A nanobody against a DUF1566 domain-containing protein

A single arginine stands among five tyrosines on one face of a DUF1566 domain-containing protein from Trinickia soli. This face is the target site, and the binder is a 114-residue nanobody. Every structure and outcome here is predicted, and none rests on a binding measurement.

Target sequence: MKQIPPLAEGEIYLGGFVNANGDVSHTILLPGDNDAATWQEQVDWAKSIGGDLPTRAELVIAYEQHRDQFQQTAYWSNTPDTDSGYSGWAWYQDFYYGRQGSHPQGYRFRARAVRRLSI

Starting nanobody: QVQLVETGGGLVQPGGSLRLSCTASGFTLPPLFMTWYRQAPGKQRELVAVIENPDGSTNYTDSVRGRFTISRDNTKNMVYLQMNSLKPEDTAVYYCNVDRPDSWGQGTQVTVSS

Co-folded model of the target and the binder:
Amino acid sequence: MKQIPPLAEGEIYLGGFVNANGDVSHTILLPGDNDAATWQEQVDWAKSIGGDLPTRAELVIAYEQHRDQFQQTAYWSNTPDTDSGYSGWAWYQDFYYGRQGSHPQGYRFRARAVRRLSI
Amino acid sequence: QVQLVETGGGLVQPGGSLRLSCTASGFTLPPLFMTWYRQAPGKQRELVAVIENPDGSTNYTDSVRGRFTISRDNTKNMVYLQMNSLKPEDTAVYYCNVDRPDSWGQGTQVTVSS
């Protein structure tokens, strides 16, 4: 029997992630789609509504299985770009063509937030 | 592999104009953005202008708004930067880019000097 956590109104279940120790974390997309803002502004906004920006992996699932819940544009992930030469950049998910990229954190992209539950 | 070629730079007097061109190729999917950056000696590379697919929306850094225009030829994967009312502070190497590139092109030098 499959069980997912109870969802509040407007929440969408994205999936479960199992780590190497067998711990399960459930990711739930929160309601709200924030207008384009800088990466840090979106980080702060997501926390202000009780969540976090999605990881890159969570955004891939959102693109593949829940694309209709997003506008056809870029959404910030929670992931700064740590490669040499990209200080001050962060990763995003494109909801039109489906690619991930990285862009300066001062640019303005949309965001949605998630919350995560451990079992 | 994505390849980026910038052309059209040169030496121009203050108040002059230049048009930069960028050819970007090697995508398996079209990029969501095409972006012009610039880098003056000793400074960080800064974003100048963005054009977004598919609707052609544009954004500019404040210091160039109203003077520069980014545009795109959808049939040729070409992006342009029309630079008007050039000022000495616009002197830089100009780069174009998309998404997150593995590398940068050589750029094109713009020098605004009397």

Numbering runs sequentially along each chain, with no antibody scheme. Substitutions are always in the binder, and each variant is compared with its parent, the best design so far.

The first variant is Phe33Tyr/Asp99Gly/Arg100Leu. In CDR1, Phe33 rests against target Ala74, Tyr92 and Phe109. In CDR3, Asp99 hydrogen-bonds to target Tyr92 and pairs with target Arg99, while Arg100 forms salt bridges to target Asp81 and Asp83. The result is a large predicted loss, with no reliable pose. Several polar links are removed at once, so no single cause can be assigned.

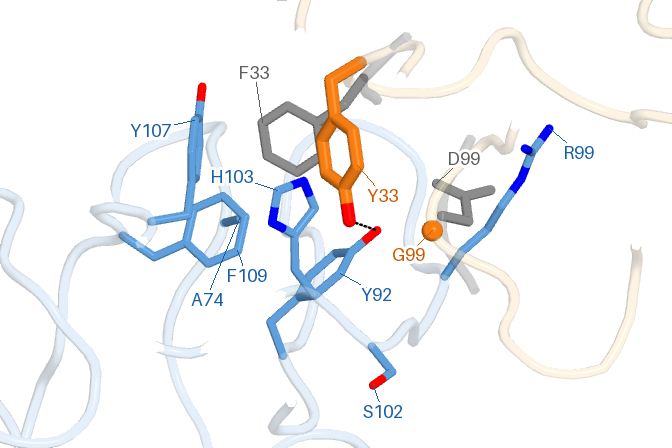
Phe33Tyr/Asp99Gly near target Tyr92, Arg99 and Phe109, with old side chains gray, new ones orange and target residues blue. Each close-up shows one of several predicted models, with close polar atoms joined by dashes; a bond that most other predictions lack is treated as absent in the text.

Pro101Ile replaces a CDR3 proline whose backbone hydrogen-bonds to target Tyr86. The predicted effect is negative, and the binder's placement becomes uncertain. Proline restricts backbone rotation, so it may help shape this loop.

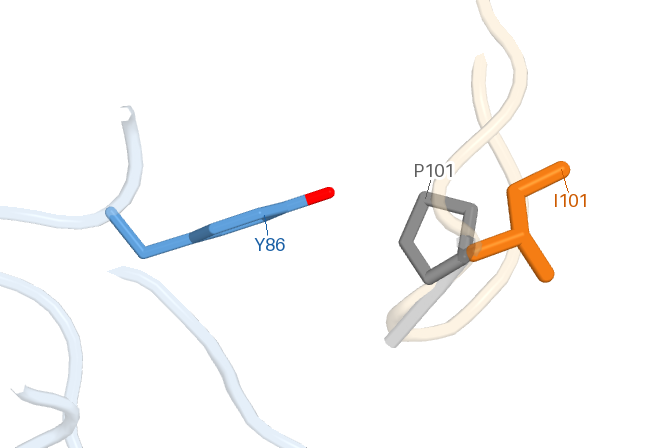
Pro101Ile beside target Tyr86.

Phe27Val/Thr35Arg/Glu52Asp spans two loops. In CDR1, Phe27 has no consistent partner and Thr35 grazes target His103; in CDR2, Glu52 hydrogen-bonds to target Tyr107. A predicted loss follows, without a dependable pose. The shorter aspartate may fall short of the tyrosine, or the arginine may crowd the interface.

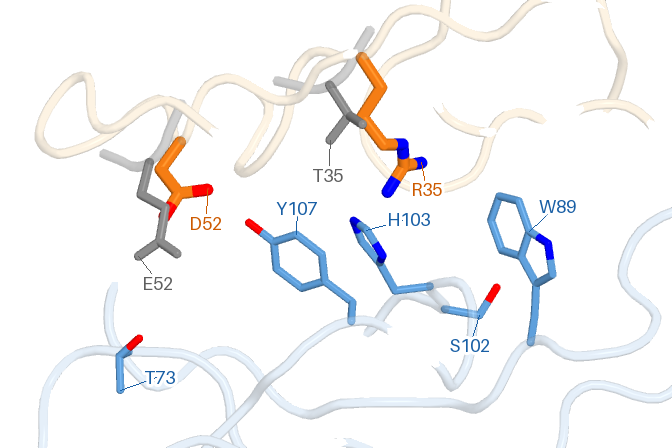
Thr35Arg/Glu52Asp near target Trp89, His103 and Tyr107.

Phe33Gln exchanges the ring lying against target Ala74, Tyr92 and Phe109 for a polar amide. This is a predicted loss. No trustworthy pose emerges, but glutamine is probably a poor substitute for a flat, nonpolar surface among aromatic neighbors.

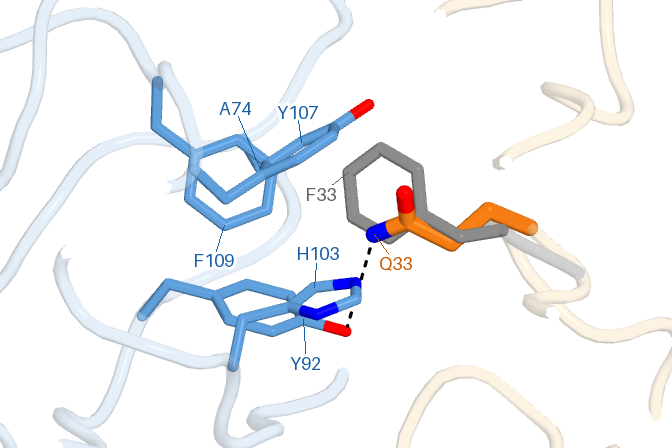
Phe33Gln among target Ala74, Tyr92 and Phe109.

Thr28Leu/Pro54Tyr alters a CDR1 residue with no lasting contact and a CDR2 proline that touches target Tyr96. The predicted effect is about neutral, and the parent stays. Leu28 finds no steady partner, while Tyr54 keeps the proline's contact and adds packing and a hydrogen bond with target Thr73. Extra contacts do not necessarily improve a design.

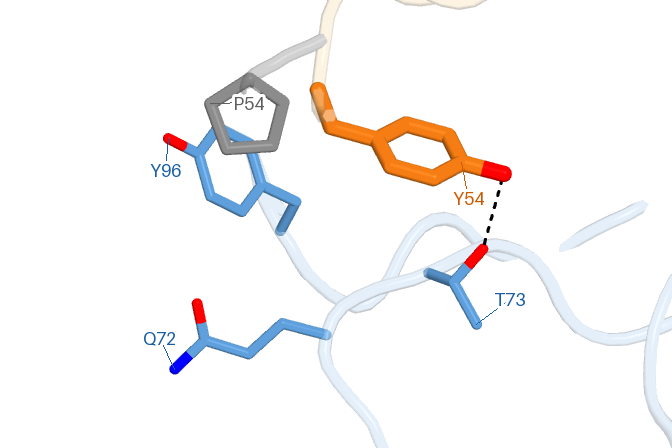
Pro54Tyr near target Gln72, Thr73 and Tyr96.

Leu32Glu/Arg100Ile changes the CDR1 leucine lying against target Ala74 and Asp94, along with the arginine paired with target Asp81 and Asp83. The predicted effect is negative, and the pose is unresolved. Repulsion between the glutamate and target Asp94 is plausible, though the two substitutions cannot be separated.

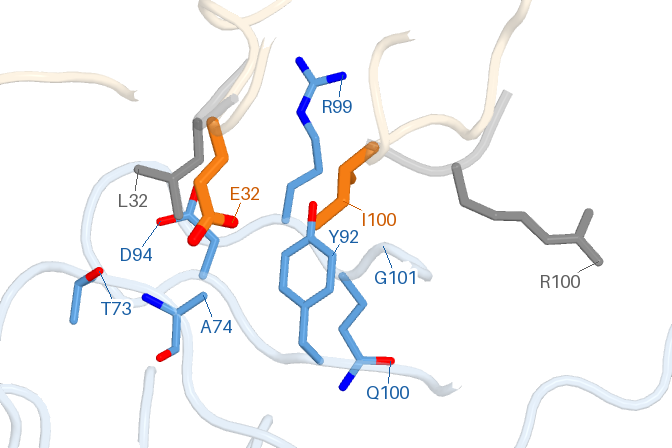
Leu32Glu/Arg100Ile laid onto the parent's pose, near target Ala74, Asp94 and Arg99.

Leu32Lys/Arg100Val revisits those two residues, each beside target aspartates. Here the predicted loss is large, again with no credible pose. Lysine could in principle pair with target Asp94, but position 32 may prefer a nonpolar side chain to either charge. The valine may also contribute.

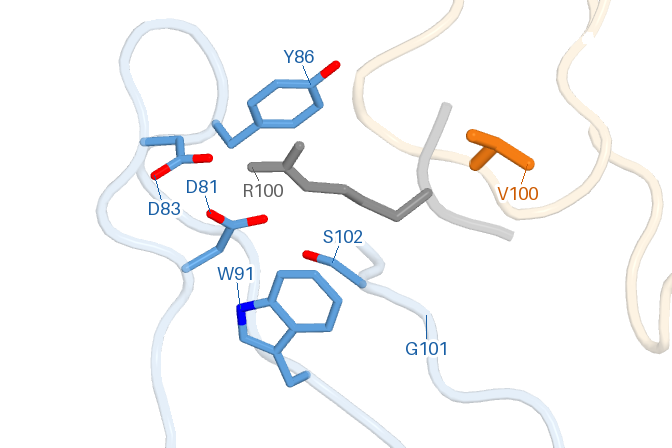
Arg100Val laid onto the parent's pose, near target Asp81, Asp83 and Trp91.

Thr28Pro/Pro31Lys moves a proline within CDR1, where Thr28 has no stable contact and Pro31 only brushes target Tyr97. It brings a predicted loss and an uncertain pose. Such sparse contacts do not explain the result; a change in loop shape might.

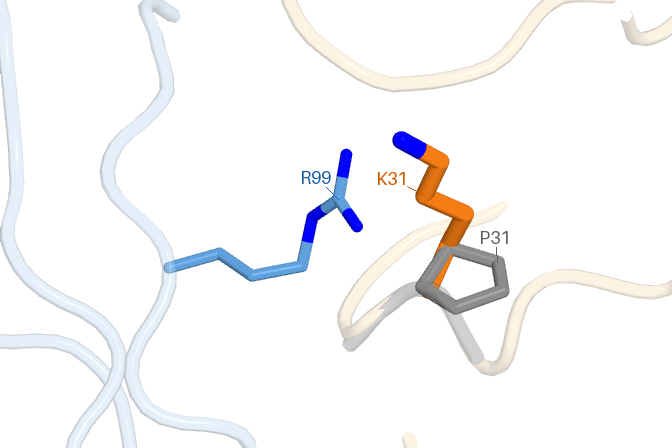
Pro31Lys near target Arg99.

Phe33Tyr, now alone, adds a hydroxyl to the ring that meets target Ala74, Tyr92 and Phe109. The predicted effect is negative. The ring keeps both aromatic partners but trades target Ala74 for His103, while binder Pro30 leaves target Tyr97 and gains a backbone hydrogen bond to target Arg99. The hydroxyl may fit poorly enough to shift CDR1.

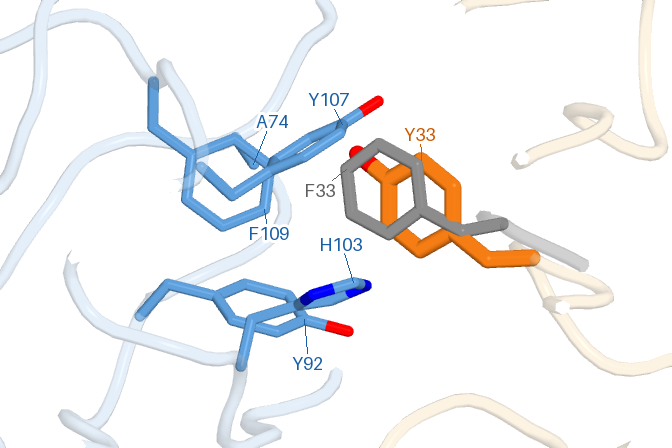
Phe33Tyr among target Ala74, Tyr92, His103 and Phe109.

Leu29Arg/Pro30Val/Thr35Ser lies wholly in CDR1. The Leu29 backbone hydrogen-bonds to target Arg99, Pro30 leans on target Tyr97, and Thr35 skims target His103. This gives a predicted gain and becomes the parent. Arg29 keeps the backbone bond and lies against target Arg99 despite their like charges. Val30 retains the proline's contact and adds its own backbone bond to that arginine, while Ser35 remains marginal. Closer engagement of target Arg99 may explain the gain, but no substitution is isolated.

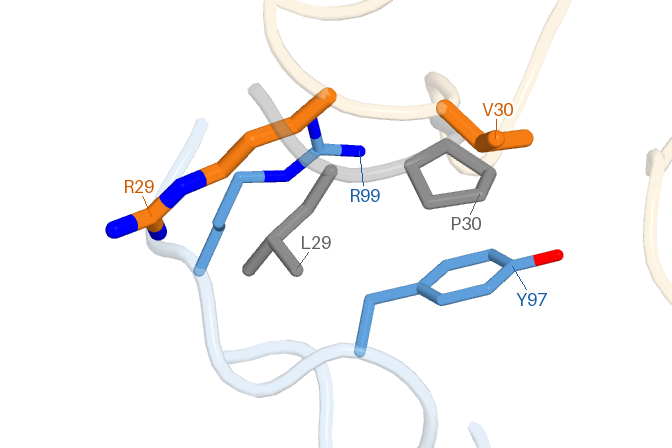
Leu29Arg/Pro30Val beside target Tyr97 and Arg99.

In Val30Ile/Pro54Tyr/Asn59Ile, the outgoing valine contacts target Tyr97 and Arg99, the proline meets target Tyr96 and Tyr97, and the CDR2 asparagine touches target Tyr107. A large predicted loss results, leaving no reliable pose. Tyr54 is tolerated in an earlier variant, so the isoleucines or the combined bulk may be responsible.

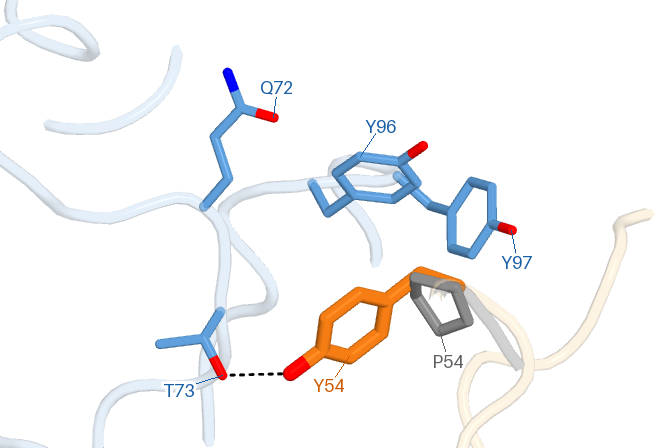
Pro54Tyr near target Thr73, Tyr96 and Tyr97.

Val30Pro restores the original residue where valine touches target Tyr97 and bonds through its backbone to target Arg99. The prediction is essentially unchanged, and the parent keeps Val30. Proline preserves the packing but loses the bond, while binder Leu32 and Asn53 pick up target Ala74 and Tyr97, respectively. The earlier gain therefore probably owes more to Arg29 or Ser35.

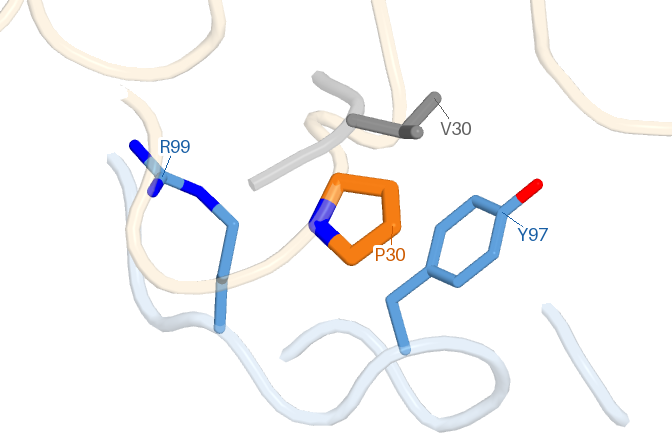
Val30Pro beside target Tyr97 and Arg99.

Phe33Tyr/Val50Ile enlarges two residues that share a partner. In this parent Phe33 contacts target Tyr92, His103, Tyr107 and Phe109, and Val50 in CDR2 also meets target Tyr107. The predicted effect is strongly negative, with no settled pose. Crowding would fit both this result and the loss from Phe33Tyr alone.

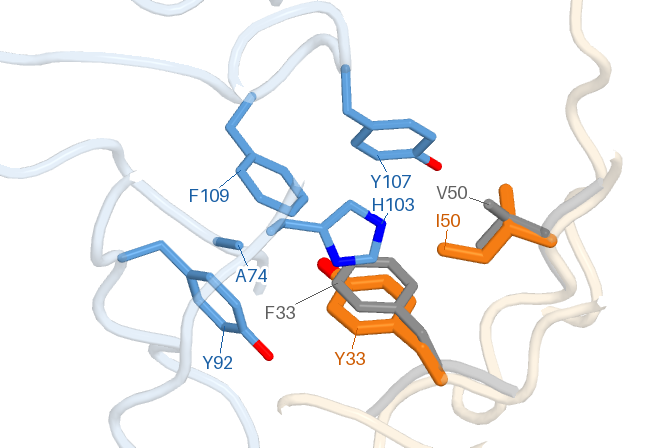
Phe33Tyr/Val50Ile among target Tyr92, Tyr107 and Phe109.

Leu32Val/Arg100Pro shortens two side chains. Leu32 now touches target Tyr92, Asp94 and Tyr97, while Arg100 pairs with target Asp81 and Asp83 and lies across target Tyr86, Trp91, Gly101 and Ser102. The predicted effect is positive, and both substitutions are carried forward. Val32 keeps only target Asp94, and Pro100 settles against target Arg99. Binder Tyr37 and Glu52 gain packing with target Pro104 and Tyr107, respectively, and binder Asp102 takes over from Pro101 in hydrogen-bonding to target Tyr86. The salt bridges from binder positions 99 and 100 disappear. A stiffer, repositioned CDR3 may outweigh them, although the valine could share the credit.

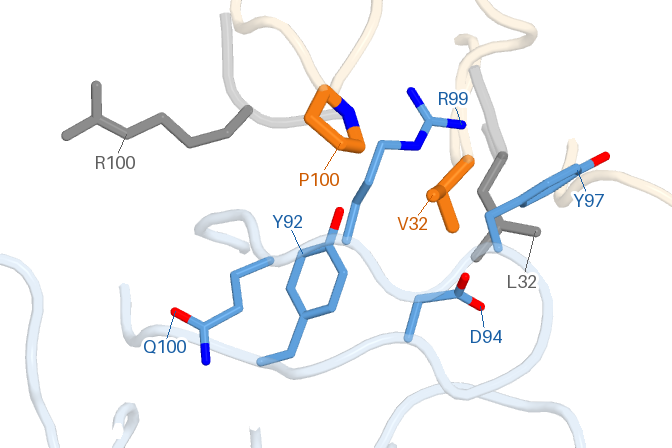
Leu32Val/Arg100Pro near target Asp94, Arg99 and Gln100, with the old binder laid onto the new pose.

Pro54Ile/Pro100Arg replaces one proline resting on target Tyr96 and Tyr97 and another resting on target Arg99. The outcome is a large predicted loss. Ile54 keeps both tyrosines and Arg100 recovers its salt bridges, but the contacts just gained by binder Tyr37, Glu52 and Asp102 vanish. This suggests that the arrangement with Pro100 is preferable, though a cost from Ile54 cannot be excluded.

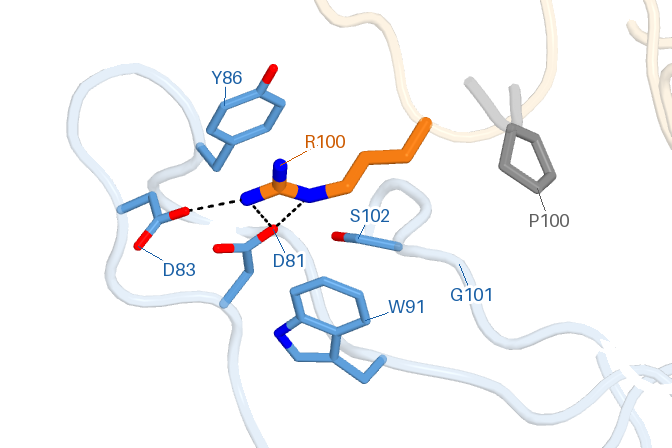
Pro100Arg near target Asp81, Asp83 and Tyr86, with the old binder laid onto the new pose.

Asp102Asn neutralizes a CDR3 residue that touches and hydrogen-bonds to target Tyr86. It yields a predicted gain and is kept. Asn102 still lies against that ring but now bonds to the backbone of target Ser102, and binder Asp99 adds packing with target Tyr92. The likely advantage is that an amide can donate a hydrogen bond and is easier to bury than a carboxylate.

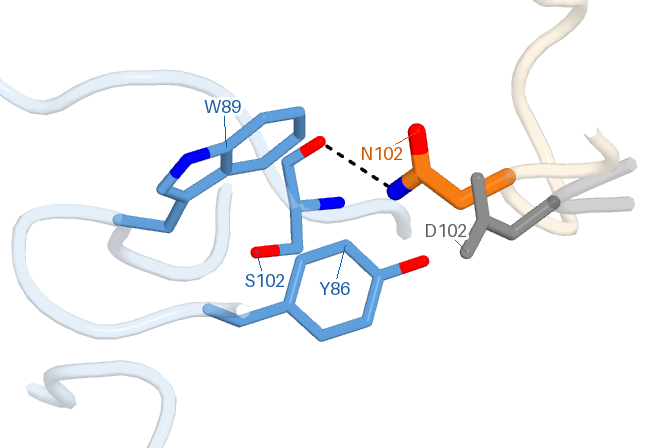
Asp102Asn near target Tyr86, Trp89 and Ser102.

This variant is the best overall. It carries Leu29Arg/Pro30Val/Leu32Val/Thr35Ser/Arg100Pro/Asp102Asn and shows a large predicted gain over the start, with a confidently modelled interface.

Final nanobody: QVQLVETGGGLVQPGGSLRLSCTASGFTRVPVFMSWYRQAPGKQRELVAVIENPDGSTNYTDSVRGRFTISRDNTKNMVYLQMNSLKPEDTAVYYCNVDPPNSWGQGTQVTVSS

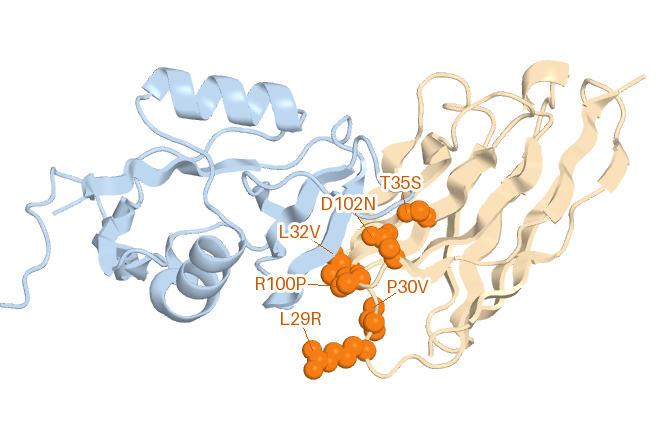
The final complex, with the target pale blue, the binder pale orange and side chains that differ from the start as orange spheres.

The predictions favor a binder that fits closely against this target's aromatic residues. Phe33 is the clearest case, meeting target Tyr92, His103 and Phe109 and outperforming both tyrosine and glutamine. Binder Leu47, Val50, Glu52 and Asn59 surround target Tyr107, while binder Asn53 and Pro54 cover the patch formed by target Tyr96 and Tyr97. The binder's framework residues Tyr37 and Trp104 rest on target Trp89, though neither is varied.

Around target Arg99, the predictions favor packing from binder Arg29 and Pro100, with valine or proline at position 30 and a compact, nonpolar Val32 beside target Asp94. The preferences at 29, 32 and 100 come only from combined substitutions, whereas the neutral amide at 102 helps on its own. The predictions argue against a polar group at 33 and the removal of Pro101. More tentatively, they also disfavor charge at 32, extra bulk around target Tyr107, and giving up Pro100 to regain salt bridges.